# Mutations in a minibinder designed against a Spo0E family phosphatase

The target was an aspartyl-phosphate phosphatase Spo0E family protein.

Target sequence: MTTALTYDACLEKIESLREKMIHAAAKHGMSHPLVLDYSQELDRAHNLAMMHNNNQGKNKPLKEAFEF

Starting binder sequence: PSIVEVLIEIALELLREVTKVTEKNADELEEPMEKFEDFIDEFEDEDELDEEEIEAAKKFARSILRRIKRFLRRLKKQ

Structure prediction before any mutation:
Amino acid sequence: MTTALTYDACLEKIESLREKMIHAAAKHGMSHPLVLDYSQELDRAHNLAMMHNNNQGKNKPLKEAFEF
Amino acid sequence: PSIVEVLIEIALELLREVTKVTEKNADELEEPMEKFEDFIDEFEDEDELDEEEIEAAKKFARSILRRIKRFLRRLKKQ
């Protein structure tokens, strides 16, 4: 089964969303719905990246890696 | 870059840095996060015209810091 994103893909998505969010905030303002949408996508990508980083990869179940 | 962009950029850089953190080096982010939080609290609008945008950016930056702090606490407990 392929996960939605690998660690490297998560990092690329975080970089892309960071740039999009900064651009949208500068162009439209912090209250614009696009800024909120990008922030929410960024939170999800960040959570996935943190899971990959702390688990030493995708071969271990999250629960076992986290308690090891 | 405007102060709004700076606030967003620093907050997101810290968020990115936390993805590289393990239990071993999690403490390395505490000082930069504290300094950024102090900056947010102590910064006053000097000559920026968009007071509402600056306050929104500060609110966003604080929410990011709160999220990172919560994650680091759970990482250390687990």

All structures and outcomes were computed rather than measured, so every effect on binding should be read as a prediction.

## Binder helices 1 and 3

The first design had lysine in place of Leu15, threonine in place of Glu53 and glutamate in place of Gln78. It was a poorer predicted binder than the starting sequence, which served as the reference until a better design replaced it. The mutations lay in helix 1, helix 3 and the terminal loop, respectively. Neither sequence could be placed reliably on the target, so contacts could not explain the difference.

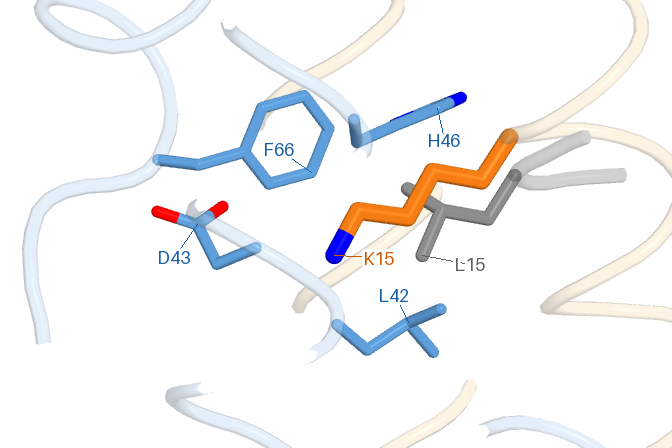
Lysine (new side chain, orange) in place of binder Leu15 (old side chain, gray), with target Leu42, Asp43, His46 and Phe66 in blue. The close-ups each come from a single predicted structure, whose polar contacts are dashed; some don't hold up in repeat predictions, and the text doesn't count them.

Phenylalanine in place of Leu15, with glycine in place of Ala56, also gave a poorer predicted binder. Its position on the target remained uncertain. Glycine tends to destabilize helices and may have loosened helix 3, but its effect was not separated from that of the aromatic ring added to helix 1.

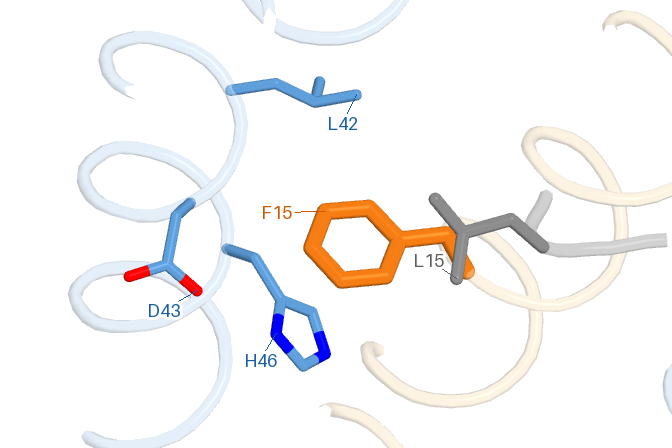
Phenylalanine in place of binder Leu15, with target Leu42, Asp43 and His46.

With serine in place of Lys58, the design was a comparable predicted binder, and the reference was kept. The serine, in helix 3, made no consistent contact with the target, which may be why removing a long, positively charged side chain mattered little.

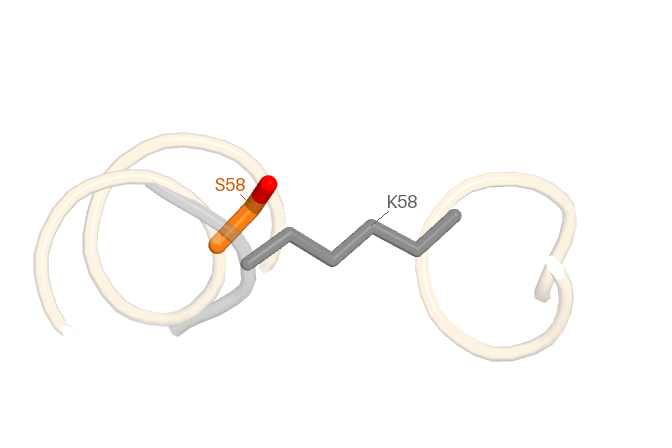
Serine in place of binder Lys58, with no target residue near enough to be drawn.

The next design combined methionine in place of Glu5, lysine in place of Phe60 and valine in place of Leu75, and was a poorer predicted binder. Helix 1 lost an acidic group, while helix 3 exchanged an aromatic ring for a charge and acquired a β-branched residue. No dependable binding mode emerged to show which change mattered.

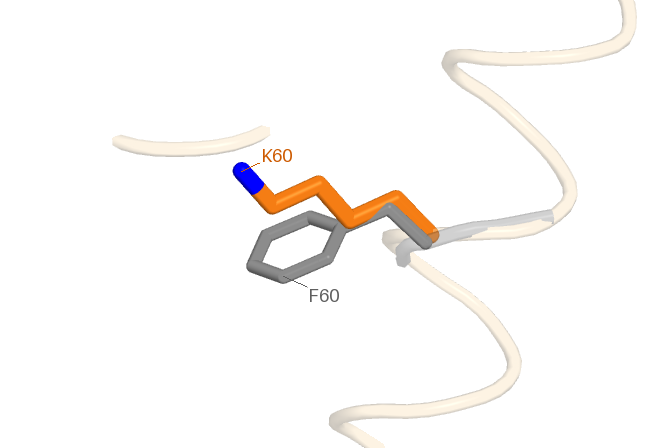
Lysine in place of binder Phe60, with the earlier binder superimposed on the new pose and no target residue within drawing range.

Tyrosine in place of Val4, glutamine in place of Glu9 and leucine in place of Phe71 together produced a poorer predicted binder. These mutations added bulk and removed a charge early in helix 1, and took an aromatic ring from helix 3. The complex was too uncertain to interpret.

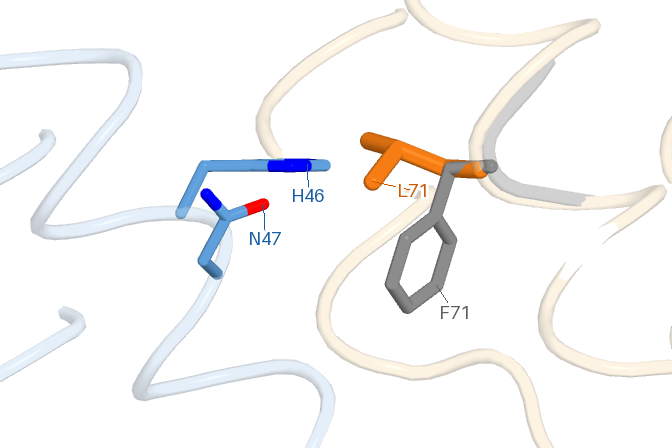
Leucine in place of binder Phe71, with target His46 and Asn47 and the earlier binder superimposed on the new pose.

A design with leucine in place of Glu9 and isoleucine in place of Glu53 was likewise a poorer predicted binder. Helices 1 and 3 each traded a carboxylate for a hydrocarbon side chain, but the extra nonpolar surface did not settle the binder into a defined orientation.

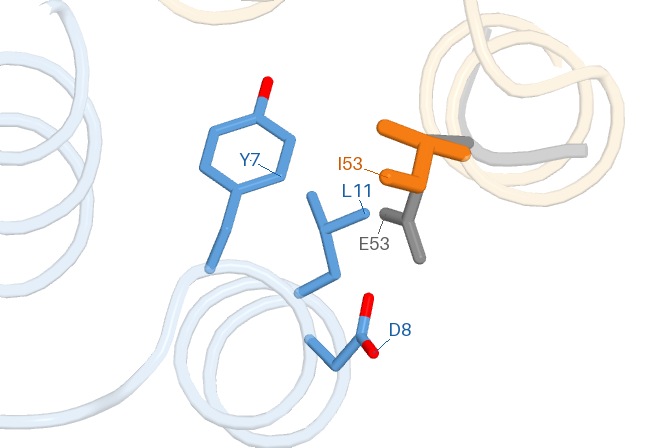
Isoleucine in place of binder Glu53, with target Tyr7, Asp8 and Leu11 and the earlier binder superimposed on the new pose.

Introducing leucine in place of Glu5, alanine in place of Leu12 and phenylalanine in place of Leu15 yielded a poorer predicted binder. The three mutations redistributed hydrophobic bulk along one side of helix 1. Again, no reliable contacts were available to account for the result.

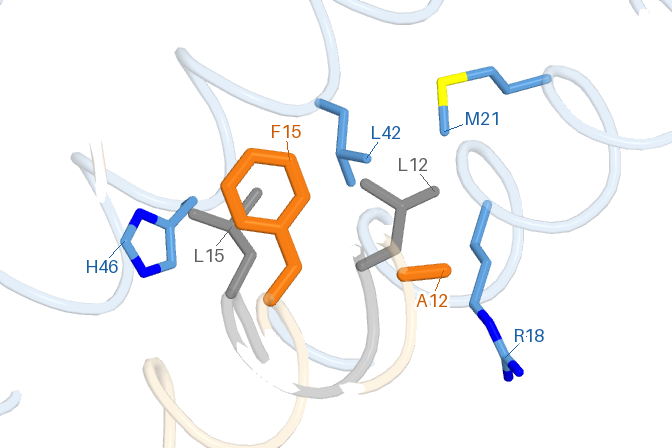
Phenylalanine in place of binder Leu15 and alanine in place of Leu12, with target Arg18, Met21, Leu42 and His46.

Tryptophan in place of Glu5, arginine in place of Glu13 and phenylalanine in place of Arg67 made a poorer predicted binder, leaving the starting sequence as the reference. Helices 1 and 3 each gained an aromatic residue, and the charge at position 13 was reversed. With the binding mode unresolved, none of these could be singled out.

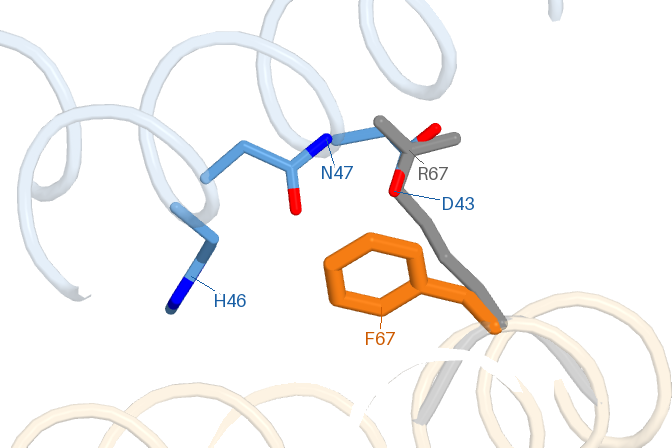
Phenylalanine in place of binder Arg67, with target Asp43, His46 and Asn47 and the earlier binder superimposed on the new pose.

The design with aspartate in place of Glu13 was a far better predicted binder and became the reference. Unlike the starting sequence, it took up a well-defined position on the target, with Asp13 of helix 1 forming a salt bridge to target Arg18. The mutation preserved the negative charge and removed only one methylene group. A plausible inference is that the shorter, less flexible side chain held its carboxylate at a more suitable distance from the arginine, allowing the neighboring binder residues to pack.

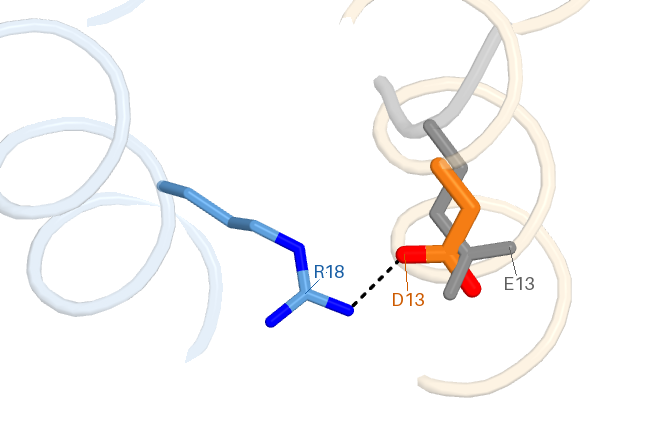
Aspartate in place of binder Glu13, with target Arg18.

## The helix 1 contact face and its surroundings

Valine in place of Thr19, aspartate in place of Glu53 and lysine in place of Phe60 gave a far poorer predicted binder than the Asp13 reference. In that reference, Thr19 of helix 1 made a backbone hydrogen bond to target Tyr7 and lay against target Leu11 and Met50. On helix 3, Glu53 rested on target Gly29 and Met30 and hydrogen-bonded to the Met30 backbone, while Phe60 contacted target Met21 and Met30. The new design had no reliable placement. Putting a charge where an aromatic ring had met two methionines was a likely cause, although this design alone could not establish it.

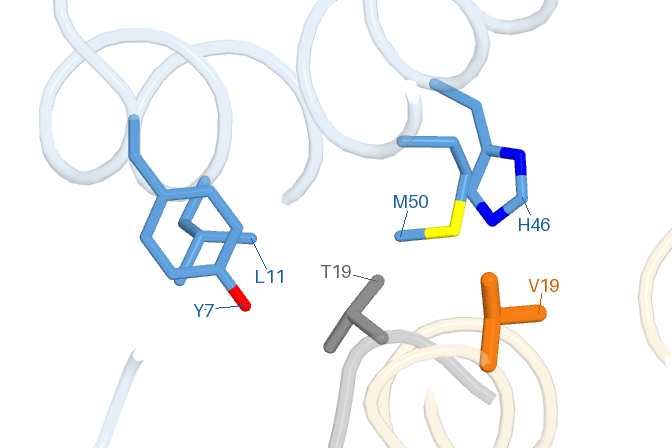
Valine in place of binder Thr19, with target Tyr7, Leu11, His46 and Met50 and the variant superimposed on the earlier pose.

A design carrying threonine in place of Glu9, glutamine in place of Leu15 and valine in place of Thr19 was about as good a predicted binder as the reference and was not retained. Leu15 had packed against target Leu42 and His46, whereas Gln15 kept the His46 contact and hydrogen-bonded to target Asp43. Val19 sat among target Tyr7, His46, Ala49 and Met50, with a backbone hydrogen bond to target Asn53. Binder Val18 also reached target Met50.

These gains were apparently offset elsewhere. Glu9 had rested on target Ile22, but the shorter Thr9 only grazed that residue and target Arg18, and binder Ile8 lost its Ile22 contact. Binder Arg67 left target Asp43 and Asn47 for Phe68.

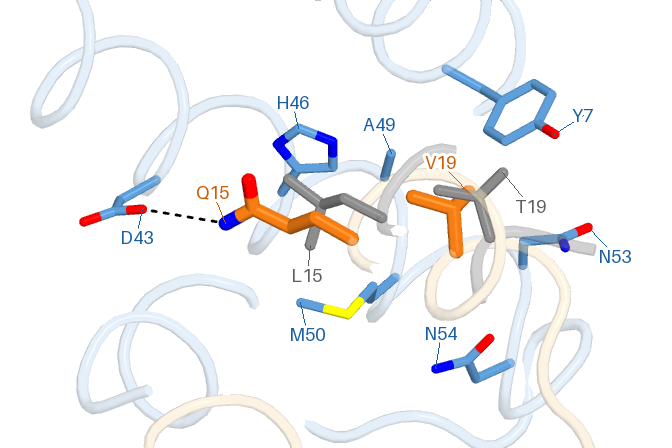
Valine in place of binder Thr19 and glutamine in place of Leu15, with target Tyr7, Asp43, His46, Ala49, Met50 and Asn53.

Methionine in place of Leu15, paired with valine in place of Thr19, produced a better predicted binder, and both mutations joined Asp13 in the reference. Met15 retained leucine's contact with target His46 but not that with Leu42. Val19 preserved the backbone hydrogen bond to target Tyr7 and packed against target Ala49 instead of Leu11 and Met50. Binder Phe60 lost contact with target Met30.

Valine resembles threonine in shape but has a methyl group where threonine has a hydroxyl, which may have suited this largely nonpolar patch. The contacts showed no obvious net gain, however, and neither mutation could be credited alone.

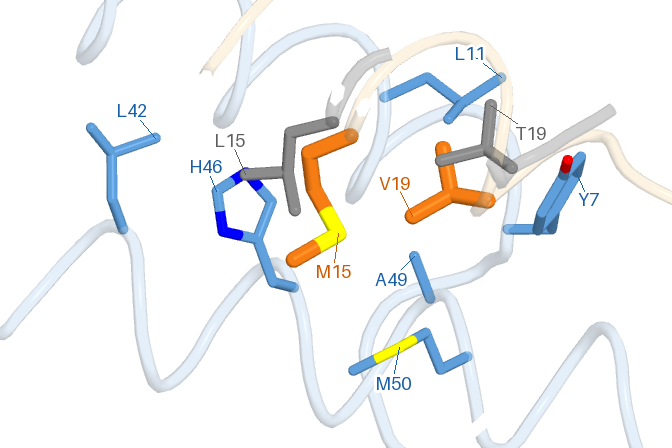
Valine in place of binder Thr19 and methionine in place of Leu15, with target Tyr7, Leu11, Leu42, His46, Ala49 and Met50.

With glutamine in place of Glu5, alanine in place of Ile8 and isoleucine in place of Glu9, the design was a much poorer predicted binder. All three original residues, early in helix 1, had touched target Ile22. Glu5 had also met target Ala26, and Ile8 had reached target Met21 and Met30. The mutated binder no longer had a defined position. Alanine was probably too small to fill the hydrophobic site occupied by Ile8, though the loss of two acidic residues may also have contributed.

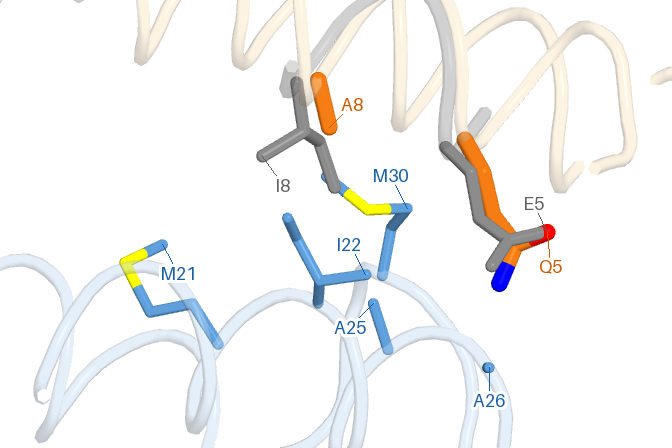
Alanine in place of binder Ile8 and glutamine in place of Glu5, with target Met21, Ile22, Ala25, Ala26 and Met30.

Glutamine in place of Met15, as a single mutation, gave a far poorer predicted binder. Both side chains lay against target His46. Elsewhere, binder Val19 gained packing with target Tyr7, and binder Ile8 lost contact with target Ile22. The glutamine made no hydrogen bond to the target in this model, so its amide may have been partly buried without a partner. These modest contact changes did not fully explain so large a decline.

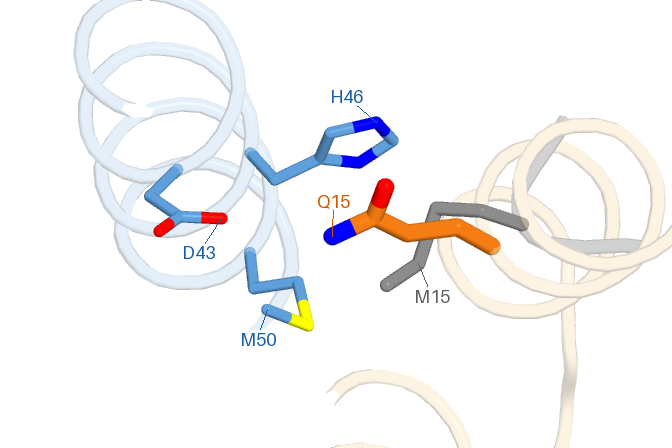
Glutamine in place of binder Met15, with target Asp43, His46 and Met50.

## Helix 3 opposite target Met21 and Met30

Aspartate in place of Glu53 left the design an essentially equivalent predicted binder, and the reference stood. Like glutamate, aspartate rested on target loop residues Gly29 and Met30 and hydrogen-bonded to the Met30 backbone. Binder Ala57 gained a contact with the same methionine. The loop appeared to accommodate either length of acidic side chain.

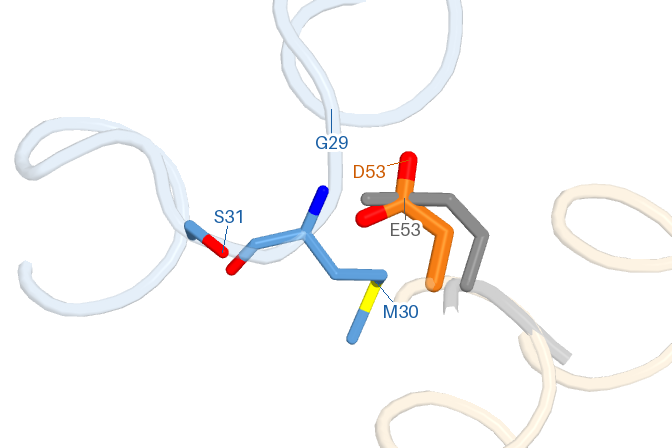
Aspartate in place of binder Glu53, with target Gly29, Met30 and Ser31.

The design with only lysine in place of Phe60 was a far poorer predicted binder. Phe60 had packed against target Met21, and after the exchange the binder could not be positioned with confidence. A flexible, charged side chain was presumably a poor substitute for an aromatic ring beside a nonpolar methionine. This isolated result suggested that Lys60 had also burdened the two earlier designs containing it.

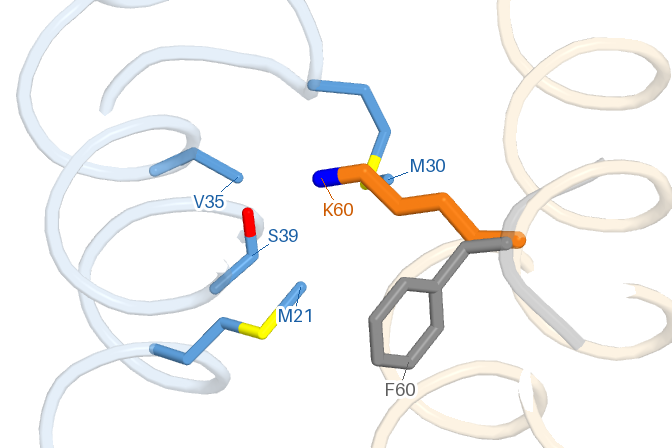
Lysine in place of binder Phe60, with target Met21, Met30, Val35 and Ser39 and the variant superimposed on the earlier pose.

## The center and ends of the interface

Glutamine in place of Met15, glutamate in place of Lys20 and aspartate in place of Glu53 together made a better predicted binder, and all three were carried into the reference. The binder shifted on the target. Where Met15 had contacted only target His46, Gln15 also touched target Phe68 and hydrogen-bonded to target Asp43. Glu20, at the end of helix 1, merely brushed target Tyr7 and Asn53, as the lysine had, and Asp53 kept the loop contacts of Glu53.

In the shifted complex, binder Glu9 formed a salt bridge with target Arg18, and binder Arg16 no longer lay close to that like charge. Binder Val19 packed against target Tyr7 and switched its backbone hydrogen bond from that tyrosine to target Asn53, which lost its bond to binder Val21.

Individually, Gln15 had been strongly unfavorable and Asp53 neutral, while Glu20 was never tested alone. The improvement therefore belonged to the combination. It may have reflected an orientation that gave the glutamine a polar partner and improved the charge pairing around target Arg18.

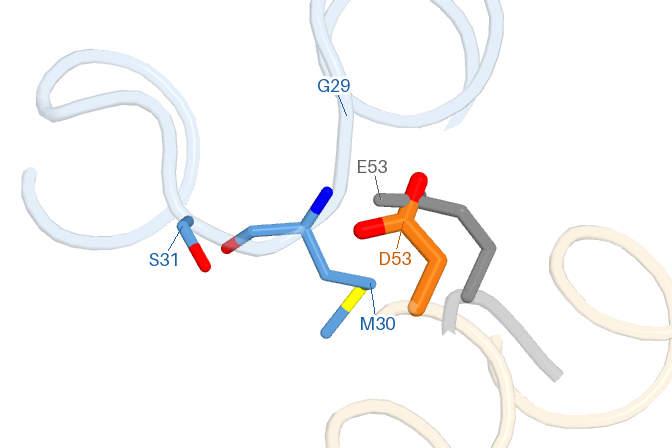
Aspartate in place of binder Glu53, with target Gly29, Met30 and Ser31.

Glutamate in place of Ile8, tyrosine in place of Arg16 and isoleucine in place of Gln78 resulted in a much poorer predicted binder. In the reference, Ile8 lay among target Met21, Ile22 and Met30, Arg16 leaned on target His46, and the terminal Gln78 touched target Lys60 and Leu62. No dependable binding mode remained after mutation. A carboxylate in the hydrophobic site at position 8 was a plausible cause, but the other two mutations could not be excluded.

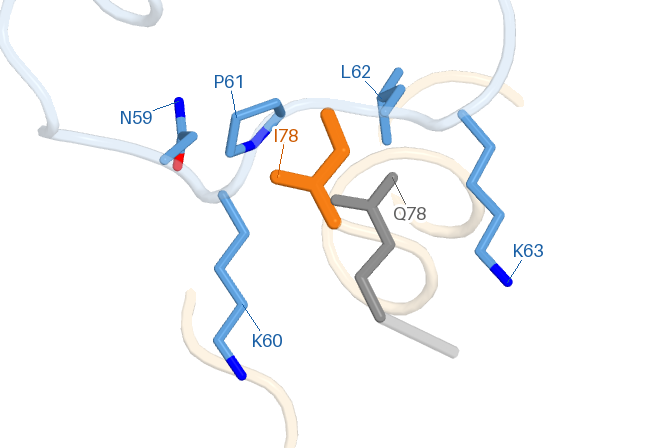
Isoleucine in place of binder Gln78, with target Asn59, Lys60, Pro61, Leu62 and Lys63 and the variant superimposed on the earlier pose.

## The interface as a whole

The best design differed from the start by Asp13, Gln15, Val19, Glu20 and Asp53. It was a far better predicted binder than the starting sequence and had a confidently modeled interface.

Final binder sequence: PSIVEVLIEIALDLQREVVEVTEKNADELEEPMEKFEDFIDEFEDEDELDEEDIEAAKKFARSILRRIKRFLRRLKKQ

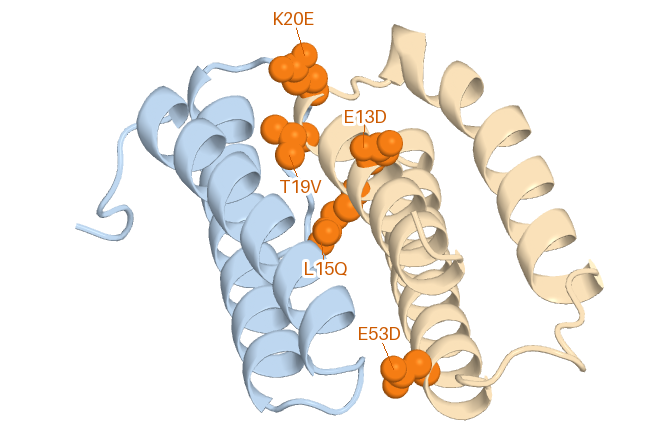
The final complex, with the target in pale blue, the binder in pale orange and the side chains that differ from the start as orange spheres.

The predictions favored acidic side chains opposite target Arg18. The clearest preference was for aspartate over glutamate at binder position 13, with Glu9 supplying a second salt bridge in the final model. They also favored substantial hydrophobic side chains against target Met21, Ile22 and Met30, provided by binder Phe60 and, on less direct evidence, Ile8. Either acidic residue served at binder position 53.

Farther along helix 1, valine at position 19 fitted against target Tyr7, His46, Ala49 and Met50, although its contribution was never isolated. Binder position 15 accepted leucine or methionine, whereas glutamine fared acceptably only in designs where it hydrogen-bonded to target Asp43. In the final model, binder Arg67 and Arg74 formed salt bridges with target Asp43 and Glu64, respectively, and binder Phe71 lay against target Met50, Leu62 and Phe66. The value of those contacts was not tested individually.

The predictions disfavored lysine at binder position 60 and a glutamine without a polar partner at position 15. Designs with several mutations also argued, more tentatively, against a small or charged residue at position 8 and against lysine or phenylalanine at position 15.